# Designing a minibinder against a DUF4185 protein

The target is a bacterial DUF4185 domain-containing protein.

Target sequence: MKWKNALYAGMILLLCGCAGGSKVNPLLDATDKSFLLKGMTGVEQVSQLTGESSPNRTDQYAVYGTDLGSMMNDGERTYFVFGDTFGERAPDQTGGGGSYWRSNTIAYTTDAHPADGIAFEGMITDEFGTAKELLPSAKIDYEEMTKIPTHGIAAGGALYLYYMSVNHWGDQGKWDANYSSVAKSTDNGETWELQDRLRWPGDSNFIQVSPYKVENETGGSDIYFWGIPSGRFGGVQLMKVGEEHIENMSEYRYYSGLNDDGSPRWSADMKDARYVVDDTVGELSVVWNSYLERWLMTYLKEGRGVVIREGMTPWGPWGEPLDLVRAEDYPGLYGPYMNDRFTENDGQTIYFTLSLWDPYNVFWFKASLEK

Starting binder sequence: MTREEKKELFRVLFRILLKIFADLYVELVEKNNGRYKPYAPKAYEFARTYNAYNEKFREIYKKFLEL

Predicted starting complex, target first:
């Protein structure tokens, strides 16, 4: 018994020394180059977040239907960002459309308990108590049909919302963009200023982006952006910018492959960009996962459902796509967005928003990672 | 009327405006045999028409607050 206690104490000191001496760096390859994720279990629709049938009763803000639901955290607040939003709709209508068309709306919450759904504290409203269109659009086909936020991030004491200007929807999943850009708020999302100096061309790979902030080697922060072109059938490219330079187009850097020593190469020229995921990718979301100590990427794979990939670094390697939510189980699904604030069991259970086309509302889902 | 009473009146009036446009939208859908594609040309015309009335409503509201 005494000998076992001494051996156990020696093992504790060794483990404490090892644990106290290192922290997993999300920018470096894992020491074990094997992928850990084997599948997803416990896929569950937890609640409906939007619509008159939801606990949030978003009809009180004249939101009877909306989609998407990318999230950004700022302090204790989480913002839920929606695309094309409608008031009352025709009876038995399925899909998008309705009265009172707003291209984009935002809800916010300080709810930290995802397991029973998310209770919105409010929406950002106009003077009449209806959800406000934050980024106005022309609503003219072949000029600008709408402005759709793809994702946002808090940086430098402001909120930044990345959006696409849609020229024409066209065939399902193959819309044309005029450009992508960013809007800035310095008043907690109440008003937004378009940053017209920050534009990616309509044919670029950065029309729809998922940002994530990472501490860099100098103790500052870089923001990584996984991007896809307009529509749902392009691959993923990667760009980054120092947080303090987020408003400076010339400071954006594009992943352009690996150096001879295996480190990532970064180019100022977007034409040098390389794919980090070579697949047909729709609405995407990327987070660091503490349970795996790896990156997670979810996206809509048109015709299949929501898939998930494990990544060893932001630029990969990325593992094979695994099913997260199958299209046959939830017909018309799209717009999967994660938030690493909303997990359970040290990141083993993840939460995400998901849109369903027929009700044209946003739902709260969970699933558990299986090693 | 107090400033707050004026604001509440206009919140009620705005909800009436929204209901009128909802009823017009439903009529548009019924005239097209219950078929109304999202982002169709008539949906854009409806949205721009609503925006014009919304702008006029907001101008009236601002003037009424000053009375």
């Amino acid at each position: 018994m005494k000998w076992k206690n001494a051996l156990y104490a020696g093992m504790i000191l060794l483990l404490c020394g090892c644990a106290g001496g290192s922290k997993v760096n999300p920018l470096l390859d894992a020491t074990d180059k094997s992928f850990l994720l084997k599948g997803m279990t416990g896929v569950e629709q937890v609640s409906q977040l939007t619509g008159e049938s939801s606990p949030n009763r978003t009809d009180q803000y004249a939101v009877y239907g909306t989609d998407l639901g990318s999230m950004m955290n700022d302090g204790e607040r989480t913002y839920f960002v929606f695309g094309d939003t409608f008031g009352e709709r025709a009876p038995d209508q399925t899909g998008g459309g309705g009265s009172y068309w707003r291209s984009n709306t935002i809800a916010y919450t300080t709810d930290a308990h995802p397991a029973d759904g998310i209770a919105f504290e409010g929406m950002i409203t106009d003077e009449f108590g209806t959800a406000k269109e934050l980024l106005p659009s022309a609503k003219i086909d072949y000029e600008e049909m709408t402005k759709i936020p793809t994702h946002g991030i808090a940086a430098g004491g402001a909120l930044y919302l990345y959006y696409m200007s849609v020229n024409h929807w066209g065939d399902q999943g193959k819309w044309d963009a005029n450009y992508s850009s960013v809007a800035k708020s310095t008043d907690n999302g109440e008003t937004w200023e378009l940053q017209d100096r920050l534009r990616w061309p309509g044919d670029s790979n950065f029309i729809q982006v998922s940002p994530y902030k990472v501490e860099n080697e100098t103790g500052g922060s870089d923001i990584y952006f996984w991007g896809i072109p307009s529509g749902r059938f392009g691959g993923v490219q990667l760009m980054k910018v120092g947080e303090e330079h987020i408003e400076n187009m010339s400071e954006y850097r594009y992943y352009s492959g690996l150096n001879d020593d295996g480190s990532p190469r970064w180019s100022a020229d977007m034409k040098d960009a390389r794919y980090v995921v070579d697949d047909t990718v729709g609405e995407l979301s990327v987070v660091w996962n503490s349970y795996l100590e790896r990156w997670l990427m979810t996206y809509l794979k048109e015709g299949r459902g929501v898939v998930i990939r494990e990544g060893m670094t932001p630029w990969g390697p990325w593992g094979e796509p695994l099913d997260l939510v199958r299209a046959e189980d939830y017909p018309g699904l799209y717009g999967p967005y994660m938030n690493d604030r909303f997990t359970e069991n040290d990141g083993q259970t993840i939460y995400f928003t998901l849109s369903l086309w027929d009700p044209y509302n946003v739902f709260w889902f969970k699933a558990s990672l299986e090693k | 009327m107090t400033r707050e009473e004026k604001k509440e009146l206009f919140r009620v009036l705005f909800r009436i405006l929204l209901k009128i446009f909802a009823d017009l939208y439903v009529e548009l859908v019924e005239k097209n045999n219950g078929r109304y594609k999202p982002y169709a040309p008539k949906a854009y015309e409806f949205a721009r028409t609503y925006n014009a009335y919304n702008e006029k409503f907001r101008e009236i509201y601002k003037k009424f607050l000053e009375l």

Nothing here was tested in the laboratory: all structures and effects on binding are computed predictions.

## The face of helix 2

Q: Binder Arg58, in helix 2, forms salt bridges with target Asp126 and Glu127 and rests against Phe128. What does Arg58→His do?

A: Computed binding goes down, so the starting design remains the parent, the best design so far and the basis of the next candidate. His58 touches target Glu127 and Phe128 but makes neither salt bridge. A shorter, mostly uncharged side chain probably suits this acidic loop less well.

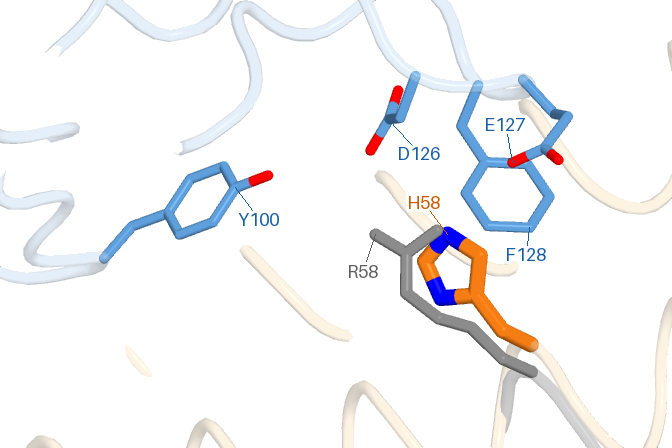
Arg58→His, with the old side chain in gray, the new one in orange, and target Tyr100, Asp126, Glu127 and Phe128 in blue. Throughout, dashed lines are the polar contacts of just the one model drawn; only those that persist from model to model count as bonds in the text.

Q: Binder Tyr44 lies against target Trp101, Asp141 and Met145, and binder Tyr61 against target Glu127 and Phe128. How does Tyr44→Leu/Tyr61→Lys fare?

A: The pair is predicted to be neutral and is not kept. Leu44 contacts target Trp101, Lys139 and Met145, while Lys61 pairs with target Glu127 and still touches Phe128. Both replacements may be tolerated, or their effects may cancel.

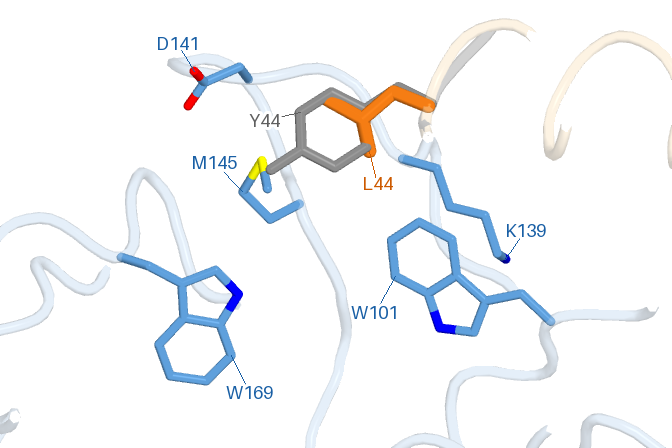
Tyr44→Leu with target Trp101, Lys139, Asp141, Met145 and Trp169.

Q: Binder Phe57 sits against target Phe128. What follows from Phe57→Ile?

A: Predicted affinity is much lower, and the parent stays. Ile57 still touches Phe128, and binder Pro38 gains a contact with target Gly97, so the contacts alone do not explain the drop. A branched aliphatic side chain may be a poor substitute for the broad face of an aromatic ring.

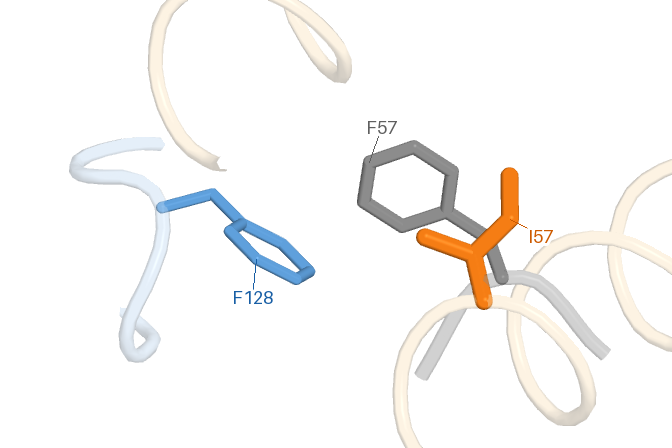
Phe57→Ile beside target Phe128.

## Along the two helices

Q: In helix 1, binder Val26 only grazes target Arg89 and Ala90. What is the effect of Val26→Ala?

A: Computed binding is about the same, and the parent keeps valine. Ala26 lightly brushes target Ala90 and Pro91, and binder Tyr25 loses its contact with target Arg89. Such marginal packing seems to contribute little.

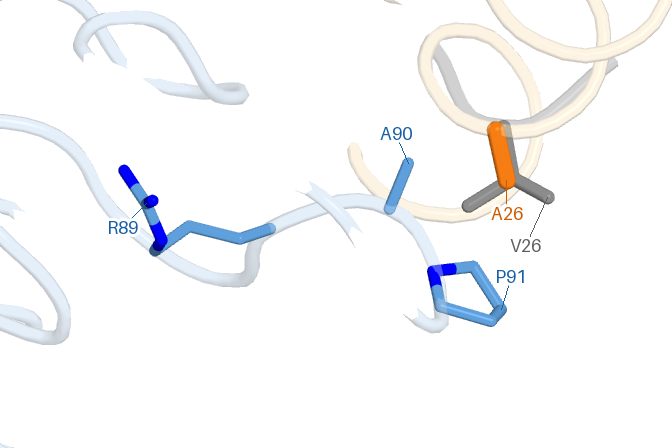
Val26→Ala near target Arg89, Ala90 and Pro91.

Q: Binder Asn51, in helix 2, makes only glancing contact with target Lys139. What happens with Asn51→Asp?

A: The replacement is predicted to be beneficial, and this candidate becomes the parent. Asp51 forms a salt bridge with Lys139, adding a complementary charge with little change in shape. That probably outweighs two lost contacts, binder Tyr25 with target Arg89 and binder Tyr39 with target Met145.

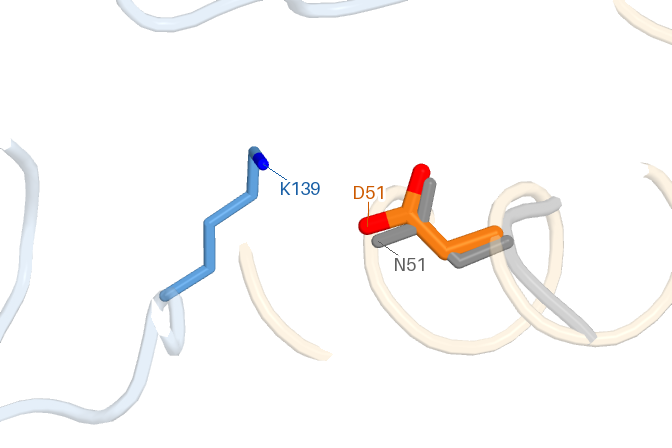
Asn51→Asp beside target Lys139.

Q: Next door, binder Tyr50 leans on target Tyr100. How does Tyr50→Gln compare with the parent?

A: Computed binding goes up, and Gln50 is carried forward alongside Asp51. Glutamine keeps the contact with Tyr100 and adds a hydrogen bond to its backbone, while binder Arg15 gains one to the backbone of target Asp59. The flexible amide may help by satisfying a backbone group that the rigid ring could not.

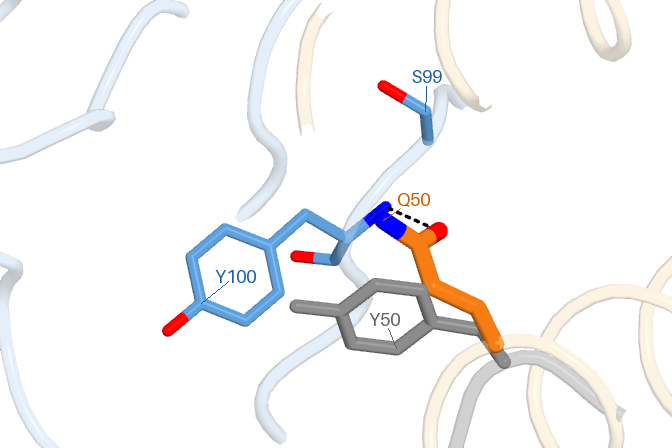
Tyr50→Gln with target Ser99 and Tyr100.

## The binder's loop and its flanking helices

Q: Binder Arg11, in helix 1, touches target Phe128, and Pro38, in the binder's loop, touches target Gly96. What comes of Arg11→Ile/Pro38→Gln?

A: Predicted affinity hardly moves, and neither replacement is kept. Ile11 still meets Phe128, and Gln38 reaches target Phe86 as well as Gly96. Binder Arg15 loses its hydrogen bond to target Asp59. The original contacts seem able to survive a change of side chain, though opposing effects could be hidden.

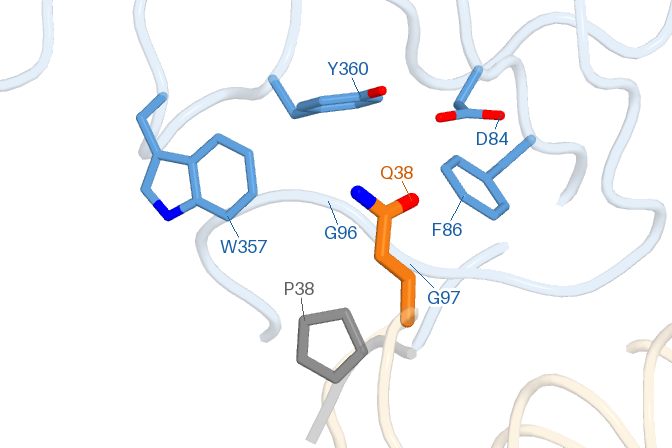
Pro38→Gln with target Asp84, Phe86, Gly96, Gly97, Trp357 and Tyr360.

Q: Tyr39, in the binder's loop, nestles against target Trp101 and Trp169, while binder Gln50 hydrogen-bonds to the backbone of target Tyr100. What does Tyr39→Phe/Gln50→Glu do?

A: The pair is predicted to be strongly deleterious, and the parent stands. The candidate cannot be placed reliably on the target, so its contacts are unknown. Phenylalanine lacks the hydroxyl that can bond to target Asp84, a partner of Tyr39 in the starting design. Glutamate trades a hydrogen-bond donor for a negative charge beside binder Asp51. Either change, or both, could be responsible.

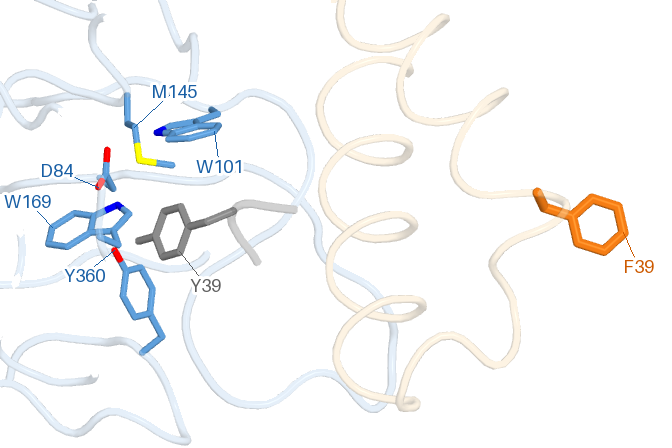
Tyr39→Phe, laid onto the parent's pose, with target Asp84, Trp101, Met145, Trp169 and Tyr360.

Q: In this parent, binder Tyr44 contacts target Trp101, Lys139 and Met145. How does Tyr44→Asp fare?

A: Computed binding holds roughly level, and tyrosine stays. Asp44 keeps the Met145 contact and hydrogen-bonds to the backbone of target Asp141. Binder Arg15, Lys19 and Tyr25 gain packing against target Ala62, Glu88 and Gly97 respectively, while binder Val29 leaves target Ala90. These gains may offset the loss of the ring.

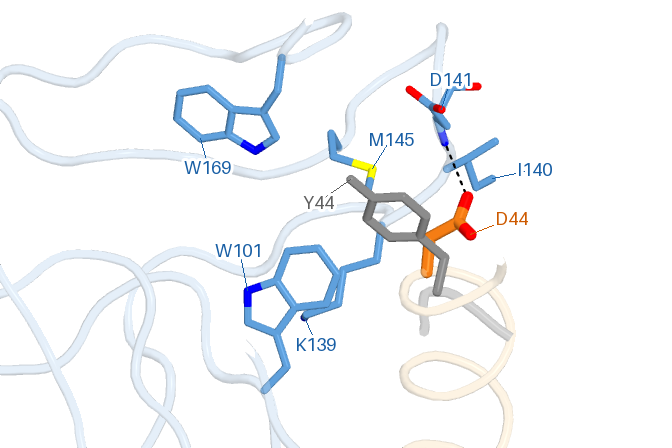
Tyr44→Asp with target Trp101, Lys139, Ile140, Asp141, Met145 and Trp169.

## Around the target's charged loops

Q: Binder Ala22, in helix 1, abuts target Glu88. What is the effect of Ala22→Ser?

A: It is predicted to be neutral and is not adopted. Ser22 hydrogen-bonds to Glu88, but that bond may only repay the cost of taking both groups away from water.

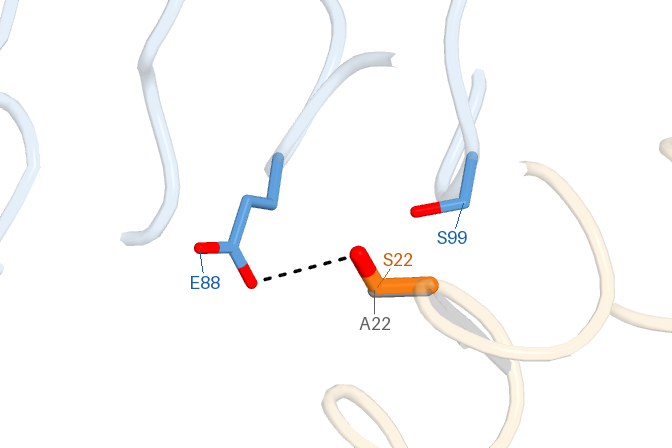
Ala22→Ser near target Glu88 and Ser99.

Q: Binder Arg48, in helix 2, hydrogen-bonds to the backbone of target Lys139 and lies along Ile140. What happens with Arg48→Lys?

A: Predicted affinity is essentially unchanged, so arginine remains. Lys48 loses the hydrogen bond but still rests on Ile140, which suggests that the bond adds little here.

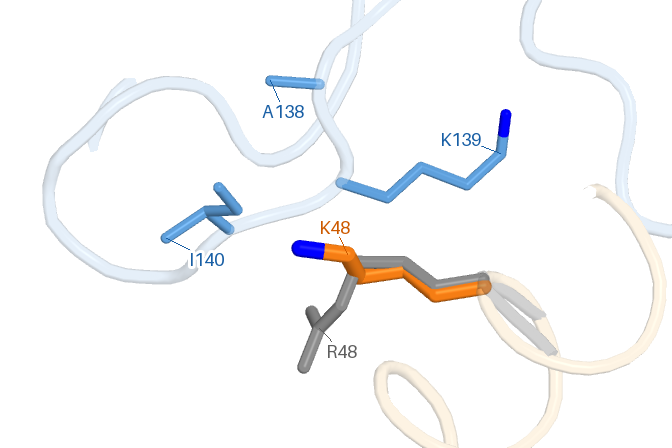
Arg48→Lys with target Ala138, Lys139 and Ile140.

Q: Binder Gln50 bonds to the backbone of target Tyr100, and binder Arg58 pairs with target Asp126 and Glu127 while touching Phe128. What follows from Gln50→Lys/Arg58→Lys?

A: Computed binding goes down, and the parent is retained. Lys50 touches Tyr100 and bonds to the backbone of target Trp101, but brings its positive charge near target Lys139. Lys58 keeps only the Phe128 contact, and binder Phe46 leaves target Ser99. Repulsion and lost salt bridges are both plausible causes, and this candidate cannot separate them.

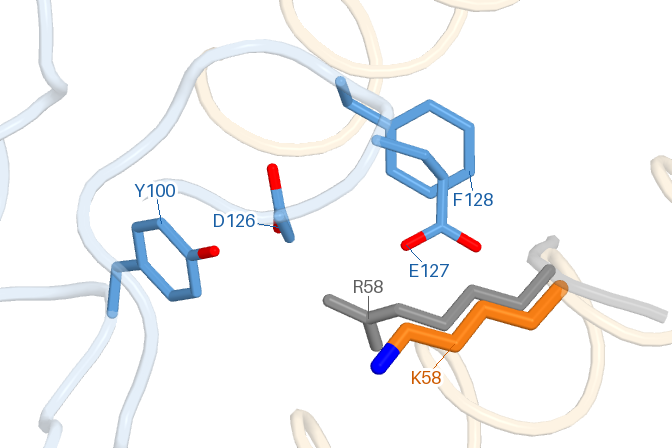
Arg58→Lys with target Tyr100, Asp126, Glu127 and Phe128.

Q: Binder Phe14, in helix 1, sits among target Tyr100, Phe128 and Thr130. How does Phe14→Arg compare?

A: The replacement is predicted to be neutral, and phenylalanine stays. Arg14 hydrogen-bonds to Tyr100, forms a salt bridge with target Asp126 and still touches Phe128. Changes elsewhere may cancel these gains: binder Asp51 lies near the like-charged target Glu133, binder Arg15 loses its bond to target Asp59, and binder Arg58 comes off Phe128.

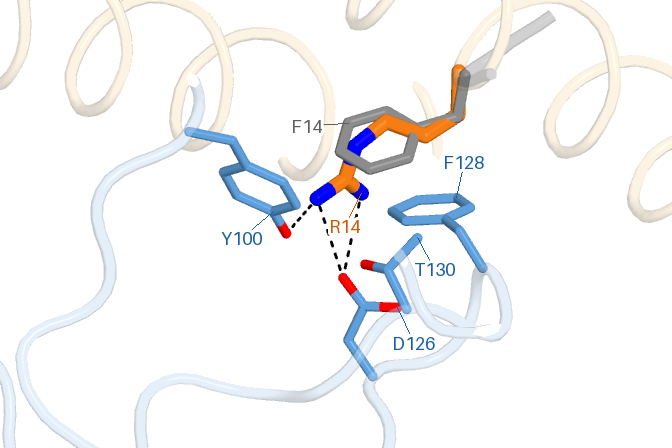
Phe14→Arg with target Tyr100, Asp126, Phe128 and Thr130.

Q: Binder Lys19, also in helix 1, forms a salt bridge with target Glu88. What does Lys19→Gly do?

A: Computed binding stays about level, and the parent keeps lysine. Gly19 scarcely reaches Glu88. The salt bridge appears dispensable, perhaps because water screens the two charges.

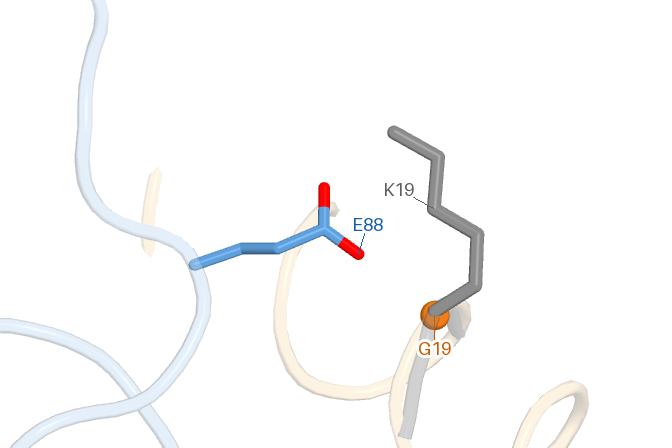
Lys19→Gly beside target Glu88.

Q: Gly34, in the binder's loop, has no consistent contact with the target, while binder Tyr44 touches target Trp101, Lys139 and Met145. What comes of Gly34→Leu/Tyr44→Leu?

A: Predicted affinity is higher, and both replacements are kept. Leu44 fits against Trp101 and Met145. Leu34 finds no lasting partner on the target, but its neighbour Arg35 now touches target Gln93, while binder Arg15 loses its bond to target Asp59. Replacing glycine may restrict the loop usefully. However, neither replacement is tested alone, and Leu44 also appears in the neutral pair with Lys61, so the credit cannot be assigned.

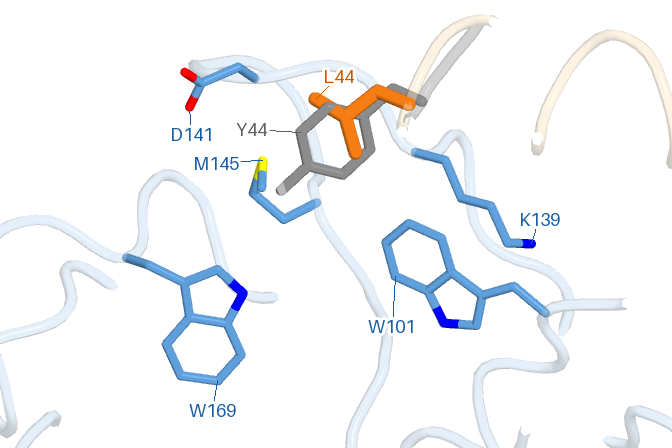
Tyr44→Leu among target Trp101, Lys139, Asp141, Met145 and Trp169.

## The whole interface

The best design carries Gly34→Leu/Tyr44→Leu/Tyr50→Gln/Asn51→Asp. Its computed binding is far better than that of the start, and its interface is modelled with confidence.

Best binder sequence: MTREEKKELFRVLFRILLKIFADLYVELVEKNNLRYKPYAPKALEFARTQDAYNEKFREIYKKFLEL

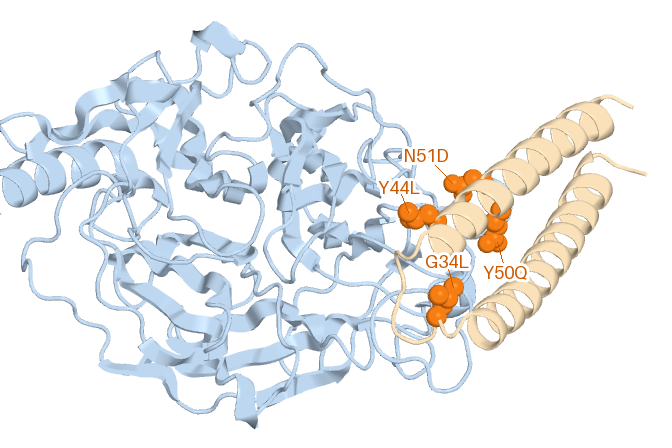
The final complex, with the target in pale blue, the binder in pale orange and the side chains that differ from the start as orange spheres.

Against the target's Asp126–Phe128 loop, the predictions favor an aromatic ring at binder position 57 and arginine at 58. Further along helix 2, they favor glutamine at 50 to meet the backbone of target Tyr100, and aspartate at 51 to pair with target Lys139. In the best design, binder Tyr39 hydrogen-bonds to target Asp84 and lies against Trp101, Met145 and Trp169, making it a sensible residue to preserve. Leucines at binder positions 34 and 44 are favored as a pair.

Binder positions 14, 19, 22, 26, 44 and 48 each tolerate the single replacement tried, so an extra hydrogen bond or salt bridge does not by itself raise predicted affinity. The predictions argue against isoleucine at 57, histidine at 58, lysines at both 50 and 58, and phenylalanine at 39 combined with glutamate at 50.